A tryptophan set in a helix, with methionines and a glycine close by, gives this site a greasy patch on an otherwise rather acidic surface. It belongs to a DUF2750 domain-containing protein from Bacillales, and the binder that faces it is a nanobody.

The target sequence, possibly one domain of the protein: MLQIRGEIQMNLEIDSQRRYQQFLSRTIQTNEVWGLVNKDGWCVCPSNDFLDTDVMLFWSDRAYANQCAIEEWSNYTPQEIPLTEFIDQWLTGMNEDGLMVGLNWNVQLIGLELEPLKVKADFELKL

The starting nanobody: DVQLVESGGGLVQPGGSLRLSCAASESSFSSYSMAWYRQGPGEQRELVAVIYSSGSTNYADSVKGRFTISRDNAKNMVYLLMSNLRPEDTAVYYCNRLYGGPWGQGTQVTVSS

The predicted pose of the binder on its target:
């Protein structure tokens, strides 16, 4: 029983790491970052790891973002951000504002919660 | 209910200066990174300048050394001081949170020789 539970947790972590690496590689190829936006702003959700902390969500592809525009986000639409603006301005701003970032989360909103400056550093190593 | 009202635009000769203002109607304003954007005729909206909640700033390459963003958290104001204006700076200027929602009406800046 414990071994089965541990295997499920490891598979979720591997998938989340794969989705993050996919985000990095695809956005570098396209120069596009996608979020979900409505009249009030860009989508956020509460952190699973930290009380009173929000996670801003972005995807490497319009279709990935659109798949998550369901339920409470059904009135959101995909919106593009140029990658250079995301790296240079948005990640810096999210760090200043105490936000975490979630990249290429799946439709169940499973994925890594990442520090914005770590993501910025990861991009800088690959560019 | 956050509303942003831009003002201070106008017609100016090349080399001139203008100061744009952005008033927020309600606030946790001091908690947000704020930005100025612009959209020229037939162009996409572009980020011009950012002032972070810390007070630090960042600028697009096209305006570095000529434009200065600032904020007054007590008055819920953001400003853009534009100096040495060029015809290429002609645009509607908008303020918003860096990753904010709806856009205001903007303020027109026209630099005409």
């Amino acid at each position: 029983m414990l071994q089965i539970r541990g295997e499920i947790q490891m598979n979720l972590e591997i998938d989340s790491q794969r989705r993050y690496q996919q985000f990095l590689s695809r956005t570098i190829q396209t120069n596009e970052v996608w979020g979900l936006v409505n009249k009030d702003g860009w989508c956020v959700c509460p952190s699973n790891d930290f009380l009173d902390t929000d996670v801003m969500l972005f995807w490497s592809d319009r279709a990935y973002a659109n798949q998550c525009a369901i339920e409470e986000w059904s009135n959101y639409t995909p919106q593009e951000i140029p990658l250079t603006e995301f790296i240079d301005q948005w990640l810096t701003g999210m760090n200043e504002d105490g936000l975490m970032v979630g990249l290429n989360w799946n439709v169940q909103l499973i994925g890594l919660e990442l520090e914005p400056l770590k993501v910025k550093a990861d991009f800088e190593l690959k560019l | 209910d956050v509303q942003l009202v831009e003002s201070g635009g106008g017609l100016v000769q090349p080399g001139g200066s203008l100061r744009l203002s952005c008033a927020a109607s309600e606030s946790s304003f001091s908690s947000y990174s704020m930005a100025w954007y612009r959209q020229g005729p037939g162009e996409q909206r572009e980020l011009v300048a950012v002032i972070y909640s810390s007070g630090s700033t960042n600028y697009a390459d096209s305006v570095k050394g000529r434009f200065t963003i600032s904020r007054d958290n007590a008055k819920n104001m953001v400003y853009l001081l534009m100096s040495n204006l060029r015809p290429e700076d002609t645009a509607v200027y908008y303020c918003n949170r860096l990753y904010g929602g709806p856009w205001g009406q903007g303020t027109q800046v026209t630099v005409s020789s």

Residues are numbered straight along each chain, with no antibody numbering scheme. The structures are computed, and every effect on binding comes from a calculated interface score, not from an experiment. Each mutant is built on, and compared with, the best design so far, the incumbent.

The first mutant changes asparagine 58 to valine, tyrosine 99 to arginine and proline 102 to asparagine. Asn58, in CDR2, rests on the target's Gln89. In CDR3, Pro102 grazes the target's Lys39 and Asp40, while Tyr99 lies against its Met56, Trp90, Gly93, Met94, Asp97 and Leu99, hydrogen bonding to Asp97 and the Gly93 backbone. Predicted binding is far weaker, and no reliable pose emerges. A charge in that greasy patch is a plausible cause, but the three edits cannot be separated.

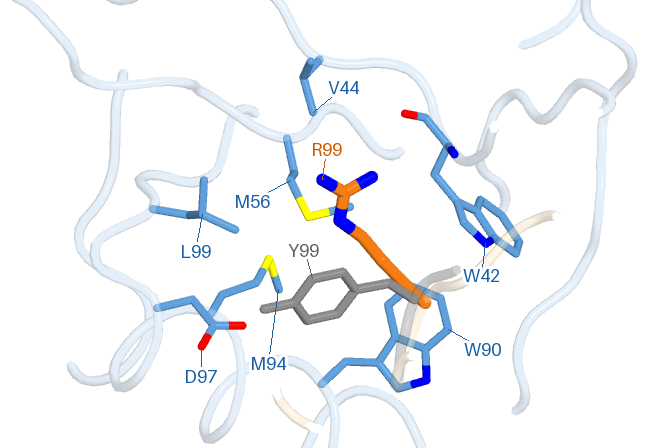
Tyrosine 99 (old, gray) to arginine (new, orange), overlaid on the earlier pose, with target residues including Met56, Trp90 and Met94 in blue. These views use one predicted model apiece and draw its polar contacts as dashes; a bond that most other predictions lack is treated as absent in the text.

Next comes glycine 100 to glutamine, at a CDR3 position that only brushes the target's Gly41 and Trp42. The predicted effect is positive. The glutamine packs on Trp42 and hydrogen bonds to the target's Gln79, probably helping by reaching surface that glycine cannot. This mutant becomes the incumbent.

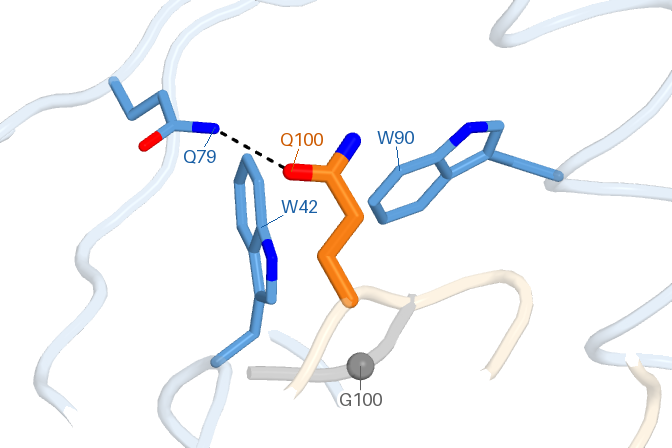
Glycine 100 to glutamine, with the target's Trp42, Gln79 and Trp90.

Tyrosine 99 to proline replaces the ring in the greasy patch, at a residue whose backbone now also hydrogen bonds to the target's Trp42. The mutant ranks far worse and cannot be placed with confidence. Proline likely covers too little of the patch, and it restricts the loop's shape.

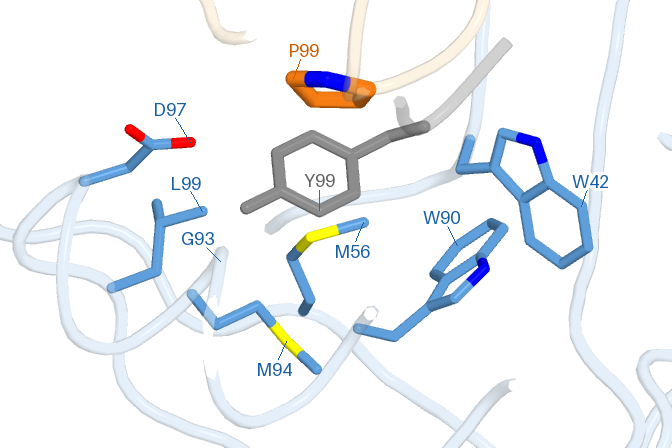
Tyrosine 99 to proline, overlaid on the earlier pose, among the target's Trp42, Met56, Trp90 and Met94.

Another mutant combines tyrosine 99 to phenylalanine, glutamine 100 back to glycine, and proline 102 to serine. Going in, Tyr99 holds the patch and its bond to the target's Asp97, Gln100 touches Trp42 and Gln79, and Pro102 skims Lys39. The modelled interaction gets stronger, and all three edits carry forward.

Phe99 keeps the nonpolar packing without the tyrosine's hydrogen bonds. Gly100 bonds to Trp42 through its backbone, and Ser102 bonds to the Lys39 backbone using both its main chain and its side chain, which proline cannot do. The nanobody's Leu47 and Tyr59 gain backbone bonds to the target's Glu85 and Gln89, while its Ser53 loses a bond to Asp97 and its Leu98 eases off Trp90. No single edit can claim the gain, but neither the hydroxyl at 99 nor the glutamine at 100 appears essential.

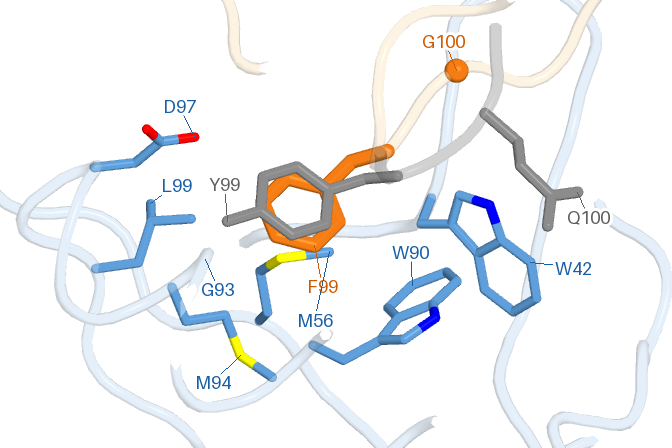
Tyrosine 99 to phenylalanine and glutamine 100 to glycine, with the target's Trp42, Met56, Trp90 and Met94.

Valine 50 to tyrosine enlarges a CDR2 residue that packs on the target's Gln89. The result is far inferior by the score, with no dependable pose. There may be too little room for a ring against the helix.

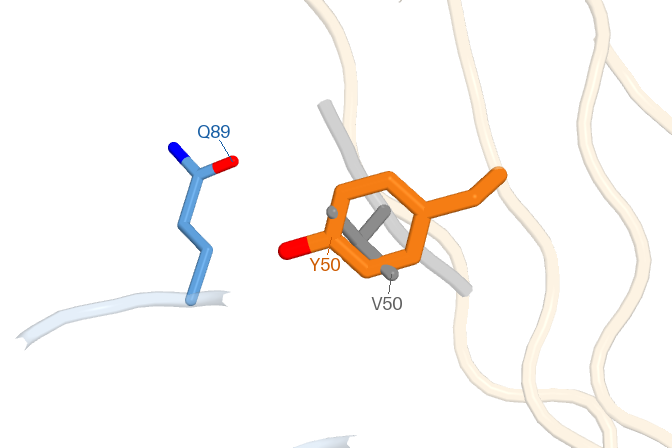
Valine 50 to tyrosine, beside the target's Gln89.

In CDR3, leucine 98 to tyrosine alters a side chain in only light contact with the target's Gln89, Trp90 and Gly93. The predicted effect is strongly negative, and the complex is left uncertain. Light contact evidently need not mean spare room, though crowding is only a guess.

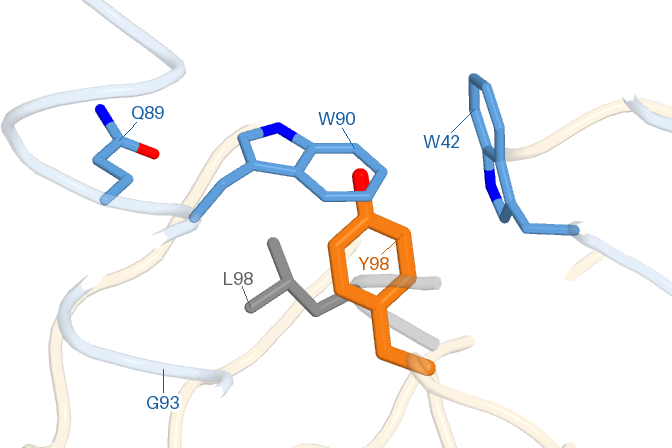
Leucine 98 to tyrosine, near the target's Trp42, Gln89, Trp90 and Gly93.

Tyrosine 52 to threonine shrinks a CDR2 residue that lies across the target's Thr92, Gly93 and Glu96 and hydrogen bonds to the Gln89 backbone. Predicted binding is much weaker, and no convincing pose is found. A glycine leaves a flat spot on a helix that suits a ring, and threonine is probably too short to cover it or make the bond.

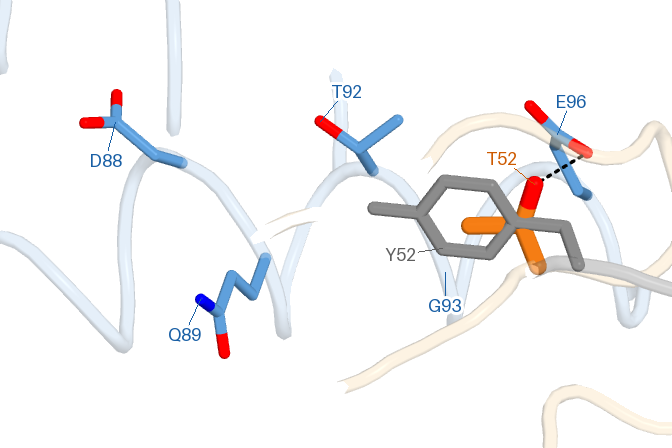
Tyrosine 52 to threonine, with the target's Gln89, Thr92, Gly93 and Glu96.

Tyrosine 52 to lysine puts a positive charge at the same spot, beside the target's Glu96. It ranks far worse, again without a trustworthy pose. Any attraction to the acid seems a poor trade for a rigid, flat side chain.

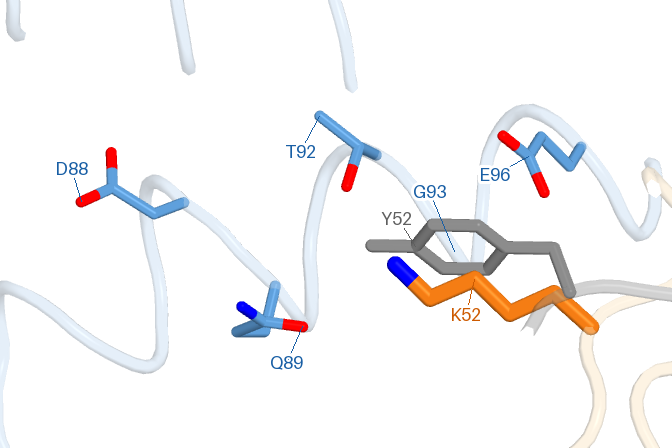
Tyrosine 52 to lysine, with the target's Asp88, Thr92, Gly93 and Glu96.

The next mutant pairs tyrosine 52 to tryptophan, a larger ring over the target's Gly93, with serine 33 to asparagine in CDR1, where the serine bonds to the target's Asp97. The modelled interaction gets much weaker and the pose is unresolved. Either larger side chain could be a poor fit.

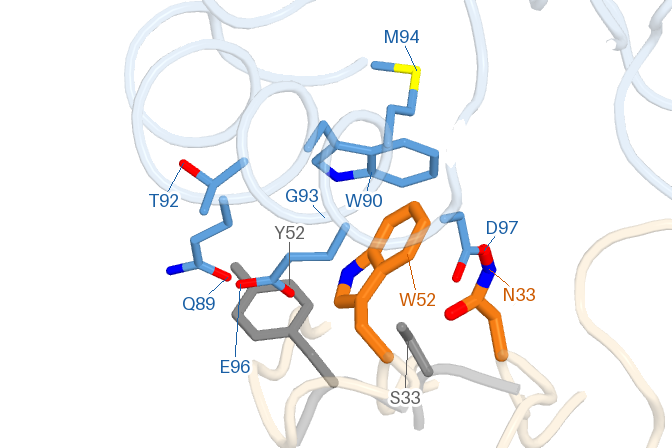
Tyrosine 52 to tryptophan and serine 33 to asparagine, along the target's helix from Gln89 to Asp97.

Tyrosine 52 to histidine offers that helix face a smaller, polar ring. By the score it is far inferior. His52 still packs on the target's Gly93 and Glu96, but misses Thr92 and the Gln89 backbone. The nanobody's Val50, Asn58 and Tyr59 also lose their hold on Gln89, which suggests that the tyrosine helps seat all of CDR2.

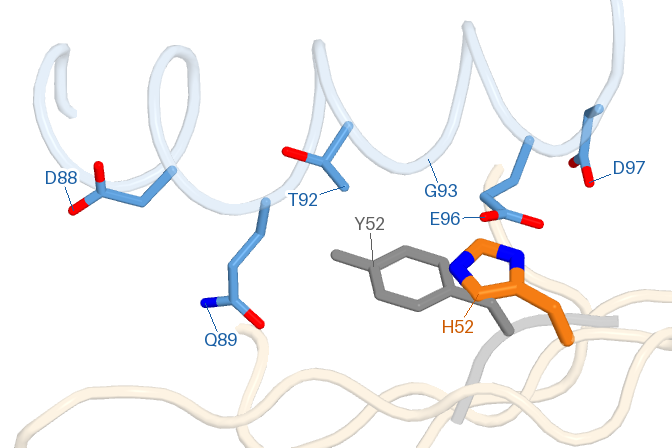
Tyrosine 52 to histidine, with the target's Gln89, Thr92, Gly93 and Glu96.

Back in CDR3, phenylalanine 99 to tryptophan comes with serine 102 to proline. Phe99 fills the patch around the target's Trp90, and Ser102 holds the Lys39 backbone. The mutant ranks far worse. Trp99 gains a bond to the target's Asp97 but leaves Gly93 and Met94, and Pro102 merely packs on Asp40. Backbone bonds from the nanobody's Leu47, Tyr59 and Gly100 vanish too. The bigger ring, the lost serine or both may shift the fit.

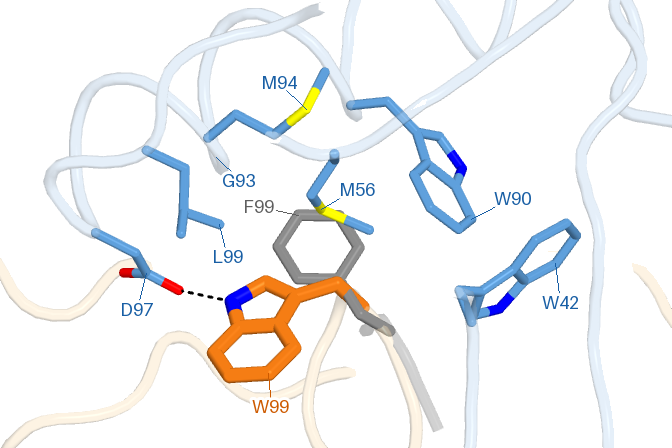
Phenylalanine 99 to tryptophan, among the target's Met56, Trp90, Gly93, Met94 and Asp97.

Tyrosine 52 to serine, with serine 102 to asparagine, edits the contacts with both the target's helix and its Lys39 loop. The predicted effect is large and negative. Ser52 touches only Glu96, and Asn102 just skims Lys39 and Asp40. New contacts form elsewhere, including a backbone bond from the nanobody's Gly101 to Asp40, but its Leu47, Arg97 and Gly100 lose bonds. Weakening two anchors at once probably outweighs the gains.

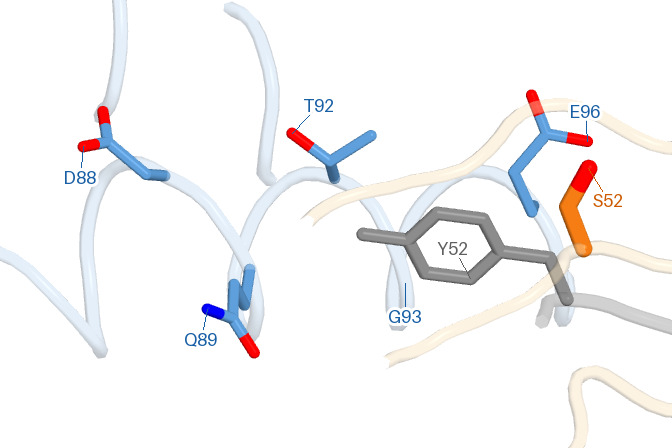
Tyrosine 52 to serine, with the target's Gln89, Thr92, Gly93 and Glu96.

Tyrosine 52 to phenylalanine removes only the hydroxyl from the residue that bonds to the target's Gln89 backbone. Predicted binding is far weaker. The ring still packs on Thr92, Gly93 and Glu96, but that bond is gone, as are those from the nanobody's Tyr59 to Gln89 and its Arg97 to Asp40. The hydroxyl seems to fix the ring's position on the helix, a job that looks dispensable at position 99.

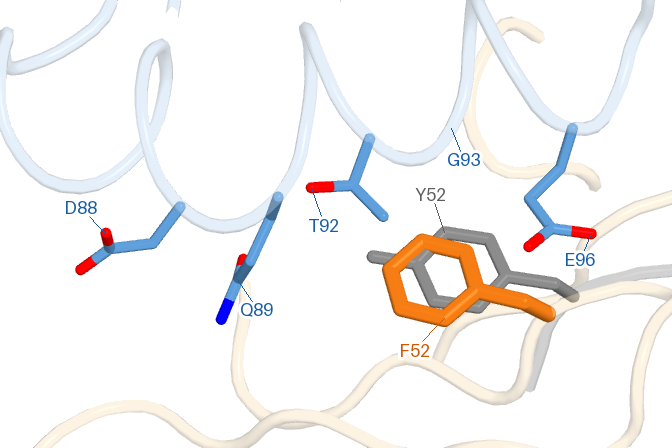
Tyrosine 52 to phenylalanine, with the target's Gln89, Thr92, Gly93 and Glu96.

A triple mutant changes asparagine 58 to serine, tyrosine 59 to glutamate and leucine 98 to arginine. Asn58 bonds to the target's Asp88 backbone and packs on Gln89, Tyr59 makes a backbone bond to Gln89, and Leu98 sits loosely near Trp90. The mutant is far inferior by the score and has no credible pose. An acid near an acidic helix, a charge near Trp90 and a shortened residue 58 are all suspects.

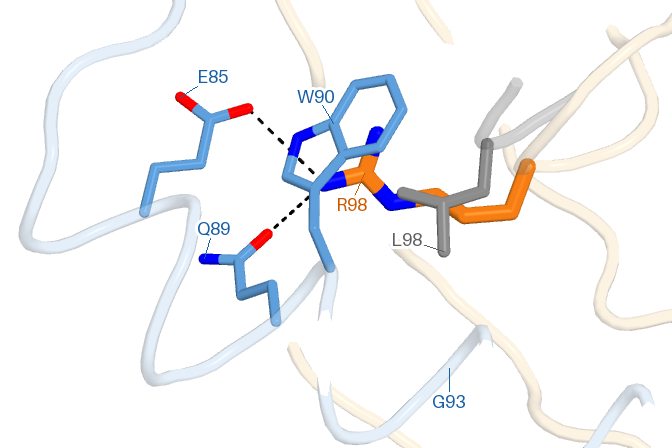
Leucine 98 to arginine, near the target's Glu85, Gln89, Trp90 and Gly93.

Serine 53 to histidine and tyrosine 59 to proline both fall in CDR2. Ser53 hardly reaches the target's Glu96 and Asp97, while Tyr59 has its backbone bond to Gln89. This mutant ranks better and becomes the incumbent. His53 packs on Glu96 and hydrogen bonds to its backbone. Pro59 gives up the Gln89 bond, and the nanobody's Asp61 comes close to the like-charged Asp88 of the target. The histidine's reach is the more visible benefit, but neither edit is tested alone.

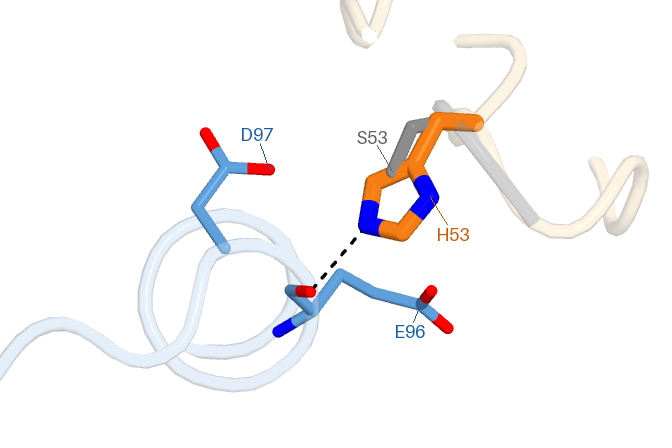
Serine 53 to histidine, beside the target's Glu96 and Asp97.

Tyrosine 52 to phenylalanine returns alongside glycine 100 to arginine. Tyr52 still bonds to the target's Gln89 backbone, and Gly100 lightly touches Gly41 and Trp42. The modelled interaction gets far weaker, with no firm pose. Losing the hydroxyl was costly by itself earlier, so this says little about the arginine.

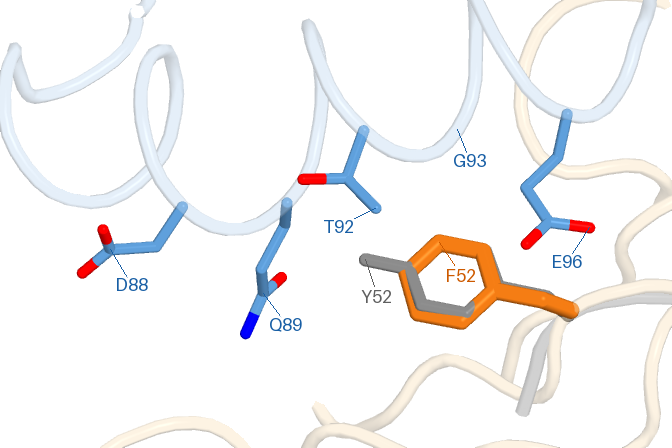
Tyrosine 52 to phenylalanine, with the target's Asp88, Gln89, Thr92, Gly93 and Glu96.

Valine 50 to leucine adds one carbon to the side chain resting on the target's Gln89. The predicted effect is negative. Leu50 keeps that contact, but the nanobody's Asn58 stops packing on Gln89 and its Leu47 loses the backbone bond to Glu85. As with tyrosine here, extra bulk may push the neighbours off the helix.

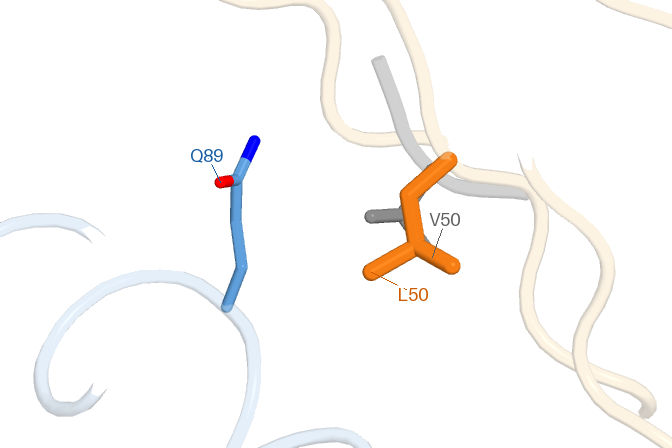
Valine 50 to leucine, beside the target's Gln89.

The best design overall carries serine 53 to histidine, tyrosine 59 to proline, tyrosine 99 to phenylalanine and proline 102 to serine. It ranks far better than the start, and its interface is predicted with confidence.

Its sequence: DVQLVESGGGLVQPGGSLRLSCAASESSFSSYSMAWYRQGPGEQRELVAVIYHSGSTNPADSVKGRFTISRDNAKNMVYLLMSNLRPEDTAVYYCNRLFGGSWGQGTQVTVSS

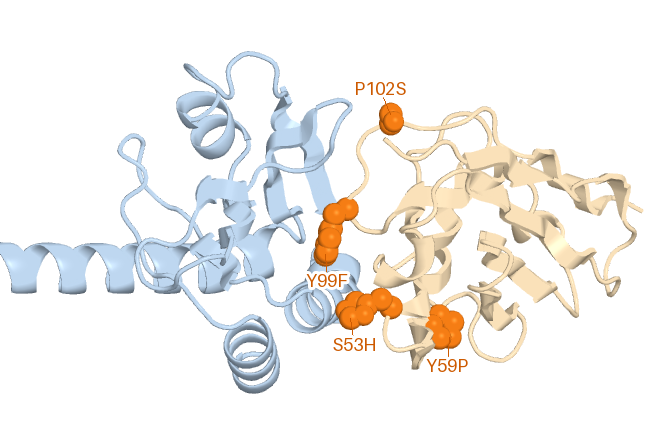
The final complex, with the target in pale blue, the nanobody in pale orange and side chains that differ from the start as orange spheres.

The predictions favor a binder that sets two aromatic rings against the target's helix. Position 52 wants tyrosine specifically, with its ring over Thr92, Gly93 and Glu96 and its hydroxyl within reach of the Gln89 backbone. Position 99 wants a ring of phenylalanine's size against Met56, Trp90, Gly93 and Met94. Mutants with arginine, proline or tryptophan there all rank far worse, though only proline is tested alone.

Around those rings, the favored design keeps a compact valine at 50, with Leu47 and Asn58 helping to enclose the target's Gln89. Its polar residues often bond to the target's backbone: Asn58 at Asp88, His53 at Glu96, Arg97 at Asp40 and Ser102 at Lys39, while Ser54 bonds to the Glu96 side chain. Position 100 accepts glycine or glutamine. The predictions argue against extra bulk at 50 or 98 and against any of the replacements tried for Tyr52, and they give no support to adding positive charge simply because the target is acidic.